Reading changes to an antibody against electron transfer flavoprotein subunit alpha

The target is electron transfer flavoprotein subunit alpha from Pseudomonadota: MSNTQKTILVIAQHNKPEALRMATGLTLLDDEVRVAVLGELGDDQDTLMQMEALEFAEAPVESIAAETDEGMGRLADAIIGADAVYVI

The starting antibody Fv, numbered sequentially along each chain (H: marks heavy, L: light, and target residues have no prefix), is: VH: QVQLVQSGAEVKKPGASVKVSCKASGYTISTARVSWVRQAPGQGIEWMGWIAPLIGLTNYAQKVQGRVTMTTDRSTSTAYMDLRSLRSDDTAVYYCARSVLEYVDGIYSRGAMDVWGQGTTVTVSS VL: DVVMTQSPLSLPVTLGQPASISCRSSQSLLHRDGSDRLNWFQQRPGQSPRRLIYKVSNRASGVPDRFSGSGSGTDFTLKISRVEAEDVGFYYCMQSPRHSHTFGGGTKVEIK

The predicted pose of the binder on its target:
């Protein structure tokens, strides 16, 4: 019997504030959390609060330009490296 | 223009407390971490801790844990560092510095101390 | 705690000549996002520290291109390609992948 830490990818596509809130919540569990933002984050207080929590949890947050070939390649690599993927 | 302006020099006796202020202008103080460091005479820089105001989180260096409190006051745009039970080896110049969220090479991360205050000399002597 | 060791402690340099400062960490500075989180600060005599370089090799705004940083993992270097009089002072590395930050002991650059 074994416990294996998993990697969870949260893709922030349609509702970026909610994606960040979900990612923050997931960091409270044993698994690694990573976030891929399709586009750019805002600078509203709620976004900044979630980014502070994600930074404290050492969860990587990257911006991916999915409209480019290079960006789609990076997104594909992130998905392949994850054990679970959520798209918000 | 982003600026951090600190309170003036302090002379204290052992066992007293000191509260150094750091007034921020040119940005909203709650949007960034405020770090505090100190530099004893002829010595290097020692990190004391930081506060993340948006989530109400502090992180203190082990050496000062239990003696230090870091706070912010949004209404006055001011950060504070309160160091208690002063000893002679607390004699130093104290600096505040901010750390903002940065976007570099596709990564969002907390940057290092990009803007520093002018320093506050605290002298602890009998 | 991550220990940061700088060398040399004192670096006398002739104007116009290159300077090189080493910083070594007791643990890897690689963050889960794939970046090494090593920073360099300059403190001119009588002044507050200022940020020179972050994430190993990124120059802060207003820092001349004669300053460059390199390295990975546990071994990092700050180079000044041609030292100028205004470069006199102390240089510090700092690790930031850990939430509790640690500075190196500093390197004094002076004109000989």
């Amino acid at each position: 019997m074994s416990n294996t830490q998993k990697t969870i990818l949260v893709i922030a596509q349609h509702n970026k504030p909610e994606a960040l809130r979900m990612a923050t919540g997931l960091t409270l569990l044993d698994d690694e959390v990573r976030v891929a933002v399709l586009g750019e984050l805002g600078d509203d207080q709620d976004t900044l609060m979630q980014m502070e929590a994600l930074e404290f949890a050492e969860a990587p947050v990257e911006s991916i330009a999915a409209e480019t070939d290079e960006g789609m390649g990076r997104l594909a690599d992130a998905i392949i490296g994850a054990d679970a993927v959520y798209v918000i | 223009q982003v600026q951090l302006v600190q309170s003036g020099a302090e002379v204290k006796k052992p066992g007293a407390s000191v509260k150094v202020s750091c007034k921020a202008s040119g940005y909203t103080i709650s949007t960034a971490r405020v770090s505090w460091v100190r530099q004893a005479p002829g010595q290097g820089i020692e990190w004391m801790g930081w506060i993340a105001p948006l989530i109400g989180l502090t992180n203190y260096a082990q050496k000062v844990q239990g003696r230090v409190t870091m706070t912010t006051d949004r209404s006055t745009s001011t950060a504070y560092m309160d160091l208690r039970s002063l000893r002679s080896d607390d004699t130093a110049v104290y600096y505040c510095a901010r750390s903002v969220l940065e976007y570099v090479d596709g990564i969002y991360s907390r940057g290092a101390m990009d803007v520093w205050g002018q320093g506050t000399t605290v002298t602890v002597s009998s | 705690d991550v220990v940061m060791t700088q060398s040399p402690l004192s670096l006398p340099v002739t104007l116009g000549q290159p300077a090189s400062i080493s910083c070594r960490s007791s643990q890897s500075l690689l963050h889960r996002d794939g970046s090494d989180r090593l920073n360099w600060f300059q403190q001119r005599p009588g002044q507050s520290p200022r940020r020179l370089i972050y994430k190993v090799s990124n120059r802060a705004s207003g820092v001349p291109d004669r300053f460059s940083g390199s390295g990975s993992g546990t071994d990092f270097t700050l180079k000044i390609s041609r030292v100028e009089a205004e470069d006199v002072g102390f240089y510090y590395c700092m690790q930031s992948p850990r939430h509790s930050h640690t500075f190196g002991g500093g390197t004094k650059v002076e004109i000989k």

All structures and outcomes here are computed rather than measured, and real binding may differ.

Is changing H:Leu54 to Val and H:Leu101 to Val expected to hurt binding?

Prediction: Yes, badly, so the starting design remains the template, the best design so far on which each mutant is built. In CDR-H2, H:Val54 keeps the helical residues Leu48 and Met49 but trades Gln45 for Glu52. In CDR-H3, H:Val101 hardly reaches Met51, where leucine rested. Valine may be too short at one or both sites.

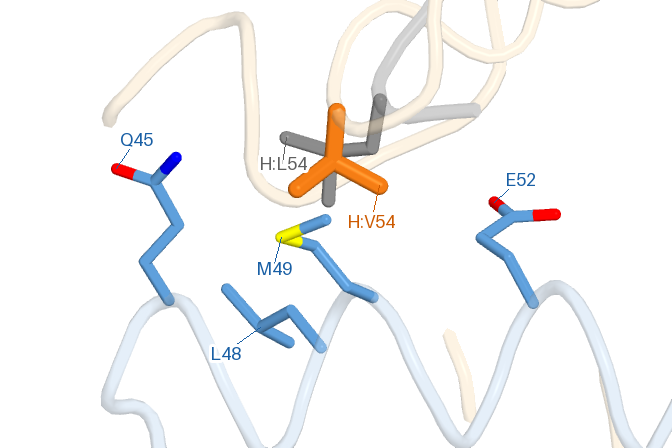
H:Leu54 to Val beside Gln45, Leu48, Met49 and Glu52, with the old side chain gray, the new orange and target residues blue. The close-ups each come from a single predicted structure, whose polar contacts are dashed; the text counts only contacts that most of the models share.

Would a mutant with H:Arg33 to Tyr and H:Gly106 to Ile improve on the template?

Prediction: No, it is a large setback. In the template, H:Arg33 of CDR-H1 forms a salt bridge with Glu52, and H:Gly106 of CDR-H3 hydrogen-bonds backbone to backbone with Ser63 on a target strand. The mutant cannot be placed reliably, so lost charge pairing and crowding are only possible explanations.

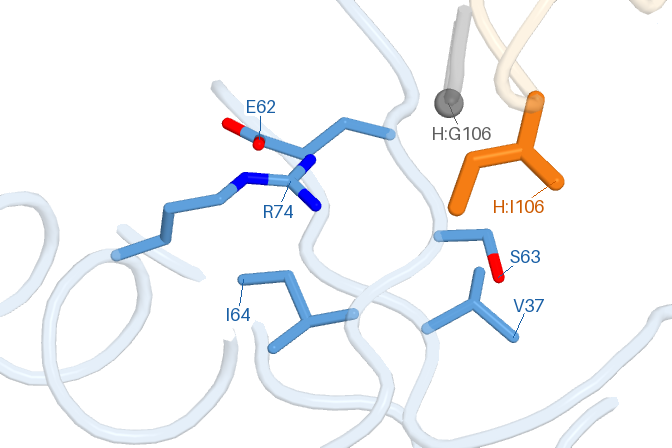
H:Gly106 to Ile, overlaid on the template's pose, near Glu62, Ser63 and Arg74.

Does changing H:Leu101 to Phe and L:Arg32 to Lys improve modelled binding?

Prediction: No, it is roughly neutral, and neither change is kept. The phenylalanine extends contact from Met51 to Glu52 and Glu55. In CDR-L1, lysine preserves the Glu32 salt bridge and adds one to Glu58, but gives up Pro60 and a hydrogen bond to the Glu58 backbone. Gains and losses may cancel.

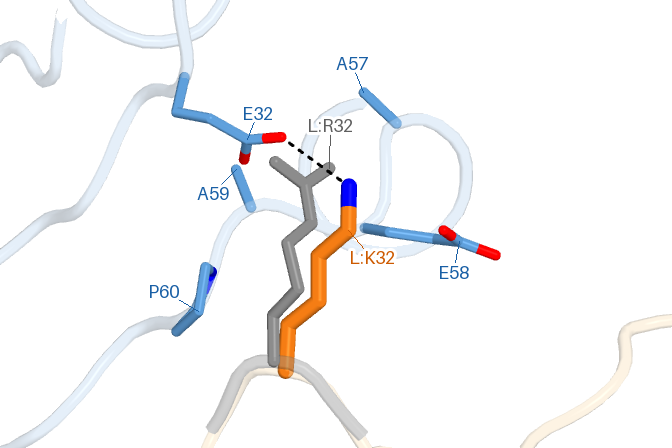
L:Arg32 to Lys near Glu32, Glu58 and Pro60.

By your estimate, does changing H:Arg33 to Gly and H:Leu54 to Tyr strengthen, weaken or preserve binding?

Prediction: It weakens it greatly. Glycine cannot supply the salt bridge to Glu52, and tyrosine brings a larger, more polar group where leucine met Gln45, Leu48 and Met49. No dependable pose emerges, and either change could be responsible.

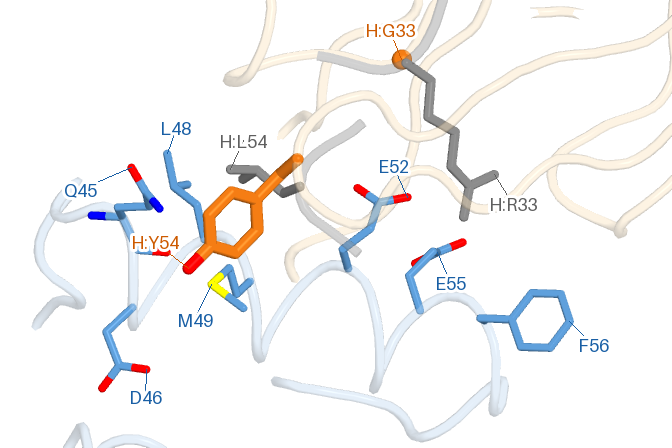
H:Leu54 to Tyr and H:Arg33 to Gly, overlaid on the template's pose, near Leu48, Met49 and Glu52.

Does the mutant with H:Tyr108 to Gly and H:Arg110 to Lys retain less predicted affinity than the template?

Prediction: Yes, far less. In CDR-H3, the tyrosine lies against Leu41, Met51 and Val61, while the arginine pairs with Glu52 and touches Glu55. Neither replacement holds a lasting contact, and the antibody shifts, losing the Ser63 backbone bond. Keeping a positive charge is apparently not enough here.

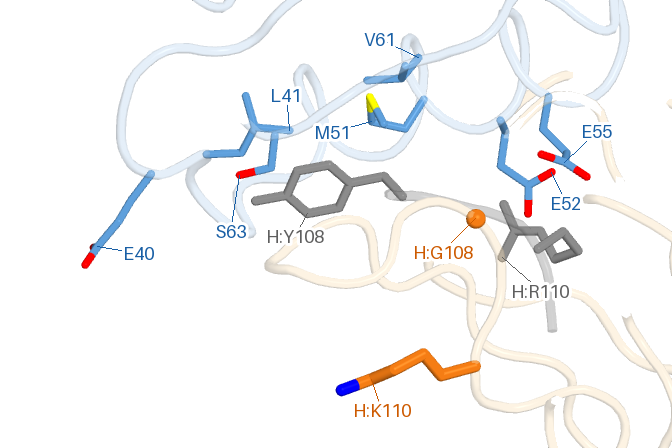
H:Tyr108 to Gly and H:Arg110 to Lys among Leu41, Met51, Glu52, Glu55 and Val61.

Could H:Ile55 to Asp, H:Ile107 to Pro and L:His31 to Tyr weaken the modelled interaction?

Prediction: Yes, they likely weaken it greatly. Aspartate loses the isoleucine's hold on Met49 and Glu52, plausibly because an acid suits that greasy, acidic patch poorly. Proline only grazes Glu62, against which H:Ile107 sat. L:Tyr31 gains contact with Glu58 without rescuing the mutant.

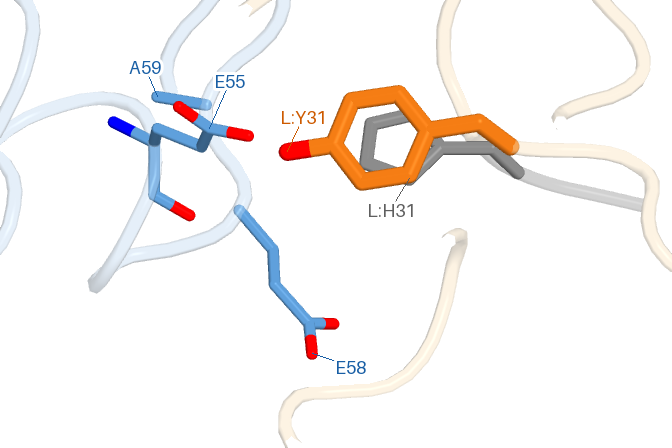
L:His31 to Tyr near Glu55, Glu58 and Ala59.

Should we expect H:Ala52 to Phe and H:Gly106 to Asp to hurt binding?

Prediction: Yes, binding suffers severely. H:Phe52 touches Glu52 as alanine did, while H:Asp106 keeps the Ser63 backbone bond and adds a salt bridge to Arg74. However, nearby H:Ile55 and H:Ile107 let go of Glu52 and Glu62, respectively, suggesting that added bulk disturbs the loops.

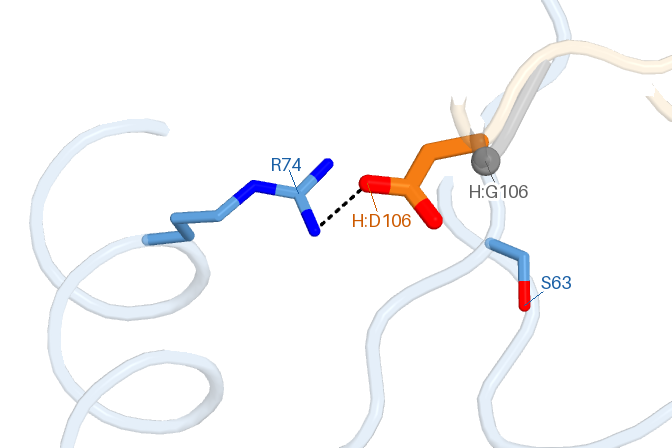
H:Gly106 to Asp beside Ser63 and Arg74.

Would H:Tyr108 to Ser, L:Asp33 to Ile and L:His99 to Tyr make a better template?

Prediction: No, this is a lateral move, and the template stays. Serine loses the ring's contacts but keeps the backbone bond to Val61. L:Ile33 still meets Pro60, and L:Tyr99 in CDR-L3 still meets Phe56, though without histidine's hydrogen bond. The H:108 backbone may matter more than its ring, or the other changes may compensate.

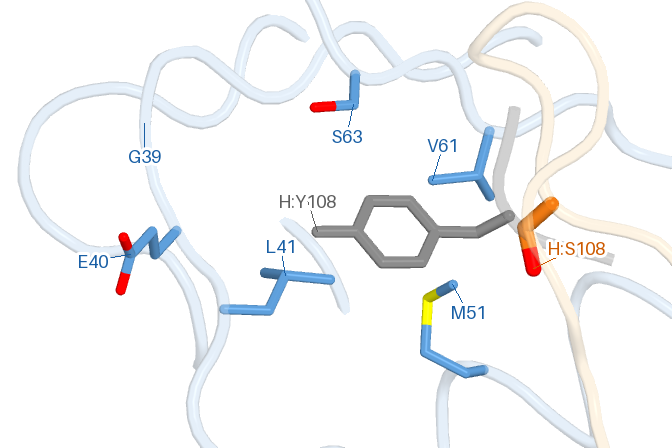
H:Tyr108 to Ser near Leu41, Met51 and Val61.

Do H:Thr28 to Asp, H:Thr31 to Ser and H:Tyr103 to Lys improve computed binding?

Prediction: Yes, greatly, and all three enter the template. H:Lys103 in CDR-H3 keeps tyrosine's contact with Ser63 and adds a salt bridge to Glu40 in a target loop, to which H:Tyr108 now hydrogen-bonds too. In CDR-H1, H:28 stays out of steady contact and H:Ser31 eases away from Leu48. Engaging Glu40 is the likeliest explanation, although the lysine is not tested alone.

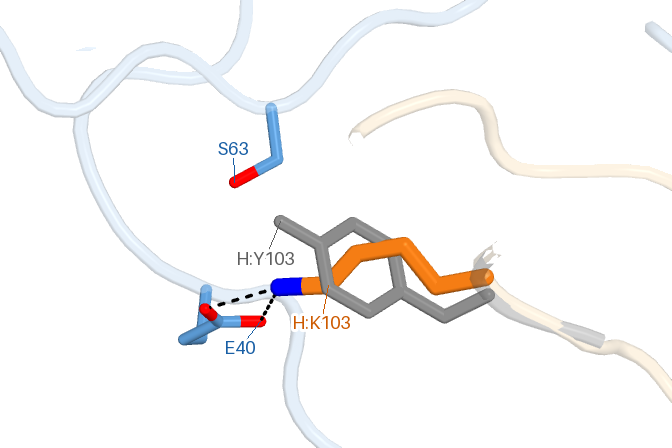
H:Tyr103 to Lys beside Glu40 and Ser63.

Would you expect H:Asp28 to Val, H:Arg33 to Tyr and H:Tyr108 to Phe to strengthen, weaken or preserve binding?

Prediction: They weaken it sharply. The changes remove the charge that pairs with Glu52 and the hydroxyl available to Glu40 and the Leu41 backbone, while H:Asp28 has no regular partner to lose. The pose is uncertain, as in the earlier mutants lacking H:Arg33, which hints that this arginine anchors the antibody.

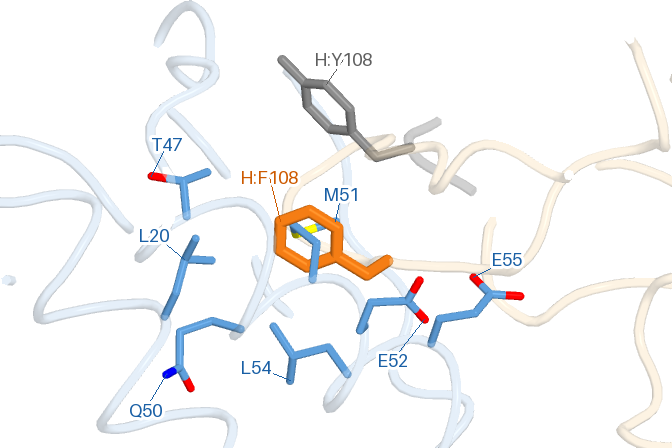
H:Tyr108 to Phe, overlaid on the template's pose, near Gln50, Met51 and Leu54.

Does a mutant with H:Ile55 to Leu, H:Ser109 to Val and L:Pro97 to Glu hold less predicted affinity than the template?

Prediction: Yes, much less. Leucine keeps Met49 and Glu52 and adds Ala53, but H:Val109 and L:Glu97 lose faint contacts with Glu55 and Glu58, respectively. CDR-H3 also loses hydrogen bonds to Ser63, Glu40 and Leu41. The branched valine may distort that loop, or Glu58 may repel the new glutamate.

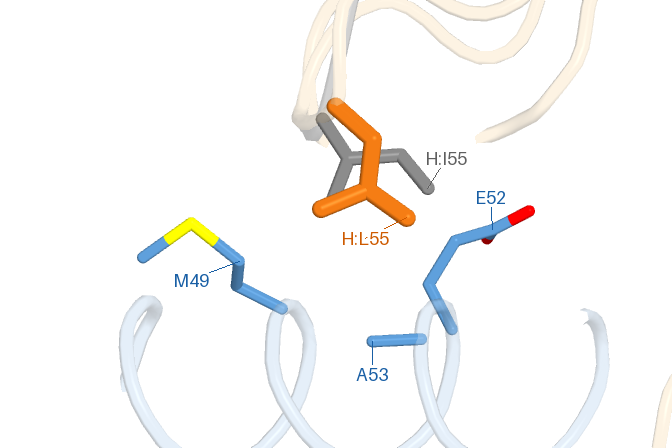
H:Ile55 to Leu near Met49, Glu52 and Ala53.

Could H:Leu101 to Phe and H:Arg110 to Ile weaken the computed interaction?

Prediction: Unlikely; they should strengthen it, and both join the template. Phenylalanine again spreads from Met51 across Glu52 and Glu55. Isoleucine gives up arginine's salt bridge to Glu52 but keeps its contact and backbone hydrogen bond with Glu55, and H:Arg33 still pairs with Glu52. Glutamates have nonpolar stems, which these hydrophobic side chains may cover well. Since the earlier H:Phe101 mutant comes out neutral, the gain may depend on the combination.

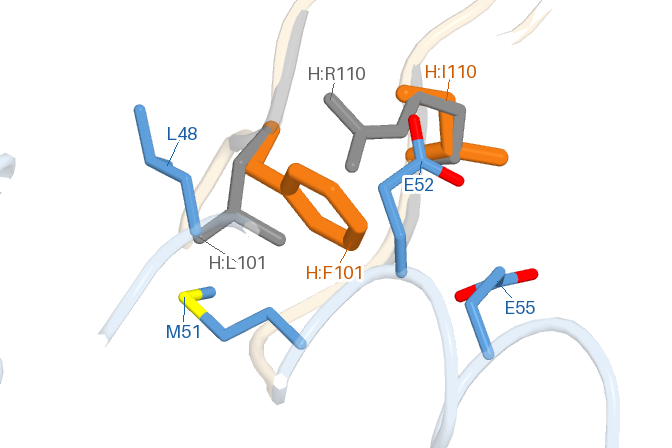
H:Leu101 to Phe and H:Arg110 to Ile along Leu48, Met51, Glu52 and Glu55.

Are H:Leu54 to Phe, H:Phe101 to Leu and H:Lys103 to Glu expected to hurt binding?

Prediction: Yes, binding suffers. H:Phe54 meets the same residues as leucine, while H:Leu101 gains Leu48 but leaves Glu52 and Glu55. H:Glu103 touches Ser63 but cannot pair with Glu40, and the H:Tyr108 bond to Glu40 disappears too. Charge reversal and the missing H:101 ring are both plausible causes.

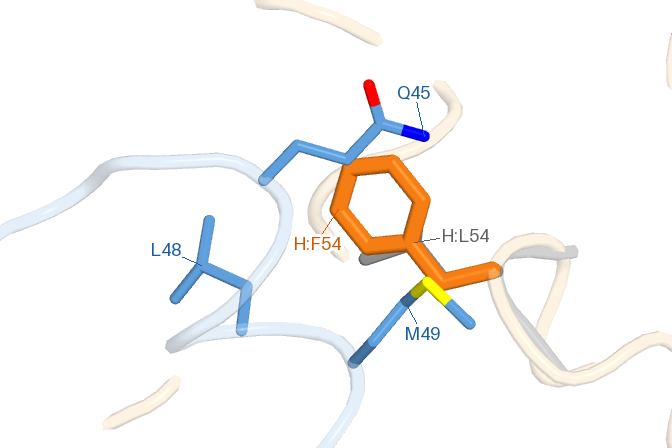
H:Leu54 to Phe beside Gln45, Leu48 and Met49.

Would adopting H:Phe101 to Ala, H:Ser109 to Ile and H:Ile110 to Arg improve the template?

Prediction: No, it is a major setback. Alanine abandons Met51, Glu52 and Glu55, and H:Ile109 loses serine's light touch on Glu55. Arginine forms salt bridges with Glu52 and Glu55, yet the antibody moves and loses hydrogen bonds to Ser63, Glu40 and Leu41. Added charge pairs seem unable to replace a well-seated loop.

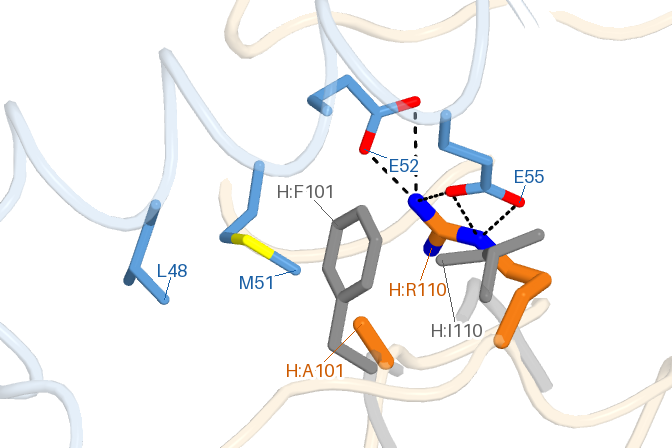
H:Ile110 to Arg and H:Phe101 to Ala near Met51, Glu52 and Glu55.

Do H:Ala52 to His and H:Phe101 to His improve modelled binding?

Prediction: No, they make it worse. H:His52 sits against Glu52, which alanine only brushed. H:His101 keeps Met51 and Glu55 and hydrogen-bonds to Glu52. These contacts do not readily explain the decline, though burying polar rings may carry a cost.

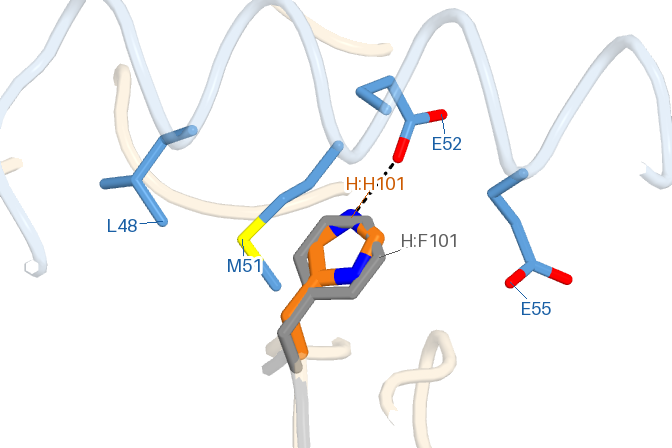
H:Phe101 to His beside Met51, Glu52 and Glu55.

What is your estimate for H:Phe101 to Ala, H:Gly106 to His and H:Ile110 to Thr: stronger, weaker or unchanged binding?

Prediction: Much weaker. Alanine again forfeits the ring's contacts along the helix, and threonine stays against Glu55 but loses the backbone hydrogen bond. Histidine keeps the Ser63 bond and also leans on that residue. Poorer coverage of the helix probably contributes, though no change is isolated.

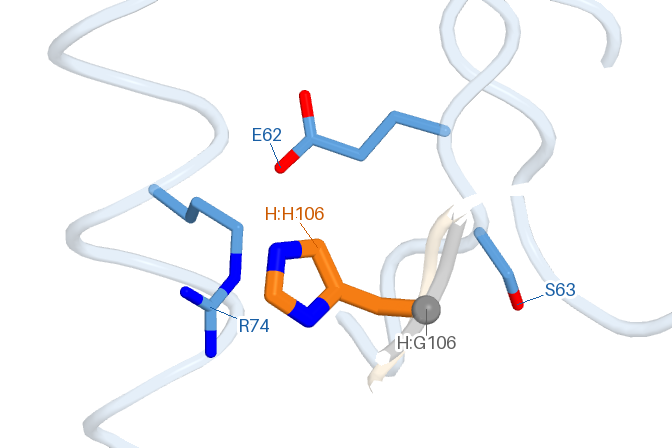
H:Gly106 to His near Glu62, Ser63 and Arg74.

Does the mutant with H:Gly106 to Ile and H:Ile110 to Thr retain less computed affinity than the template?

Prediction: Yes, far less, even with H:Phe101 present. H:Ile106 touches Glu40 and Ser63 but lacks glycine's backbone bond, and H:Thr110 only skims Glu52 and Glu55, without isoleucine's hold on Glu55. New side-chain contact appears to be a poor trade for these backbone bonds.

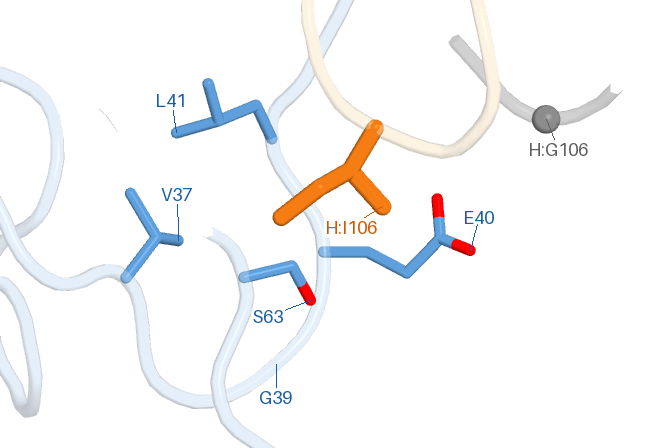
H:Gly106 to Ile near Glu40, Leu41 and Ser63, with the template overlaid on the mutant's pose.

Could H:Ser30 to Tyr, H:Leu54 to Phe and H:Ser109 to Val weaken the modelled interaction?

Prediction: Yes, likely by a wide margin. H:Tyr30 and H:Val109 lose the serines' slight contacts with Gln45 and Glu55, while H:Phe54 keeps leucine's partners. H:Ile110 loses its backbone bond to Glu55. Every mutant with a branched residue at H:109 fares poorly, so serine may support the loop's shape, although other changes always come along.

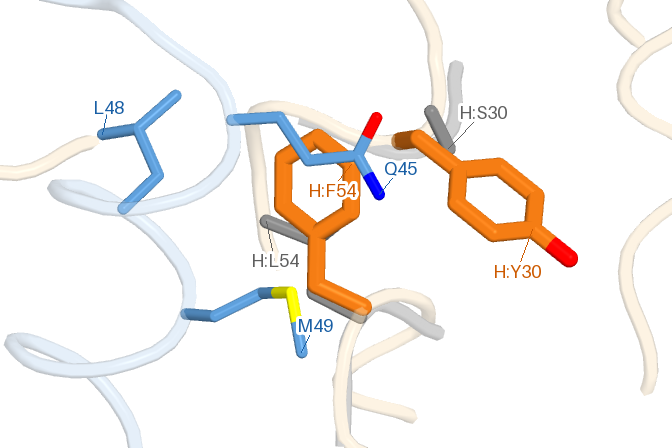
H:Leu54 to Phe and H:Ser30 to Tyr near Gln45, Leu48 and Met49.

The best design carries H:Thr28 to Asp, H:Thr31 to Ser, H:Leu101 to Phe, H:Tyr103 to Lys and H:Arg110 to Ile. Its interface is confidently modelled, and it is predicted to bind far better than the start. Its sequence is: VH: QVQLVQSGAEVKKPGASVKVSCKASGYDISSARVSWVRQAPGQGIEWMGWIAPLIGLTNYAQKVQGRVTMTTDRSTSTAYMDLRSLRSDDTAVYYCARSVFEKVDGIYSIGAMDVWGQGTTVTVSS VL: DVVMTQSPLSLPVTLGQPASISCRSSQSLLHRDGSDRLNWFQQRPGQSPRRLIYKVSNRASGVPDRFSGSGSGTDFTLKISRVEAEDVGFYYCMQSPRHSHTFGGGTKVEIK

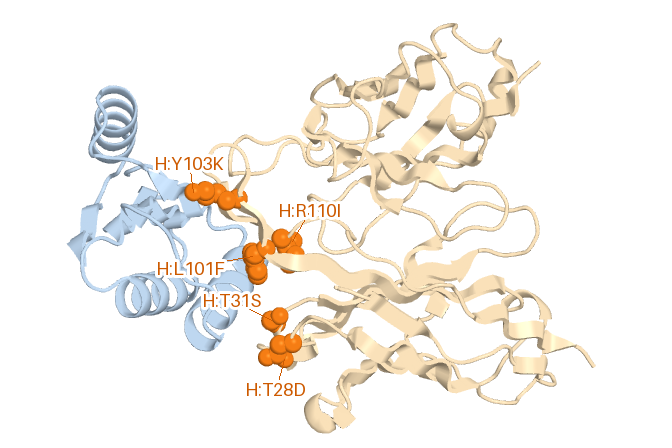
The final complex, with the target pale blue, the antibody pale orange and side chains that differ from the start as orange spheres.

Along the target's helical face from Gln45 to Phe56, the predictions favor hydrophobic cover from H:Leu54, H:Ile55, H:Leu57, H:Phe101 and H:Ile110, with H:Arg33 supplying a positive partner for Glu52. At the neighboring loop and strand, they favor a positive H:Lys103 facing Glu40 and backbone hydrogen bonds from H:Gly106 to Ser63 and from H:Tyr108 to Val61. The light chain contacts Glu55, Phe56, Glu58 and Pro60, and appears more tolerant at L:32, L:33 and L:99.

The predictions disfavor removing H:Arg33, placing acids at H:55 or H:103, shrinking H:101, putting threonine at H:110, or enlarging H:Ala52, H:Gly106 or H:Ser109. Each of these lessons is inferred from changes made together. Overall, the favored designs keep CDR-H3 seated against both helix and strand, which appears to matter more than adding salt bridges.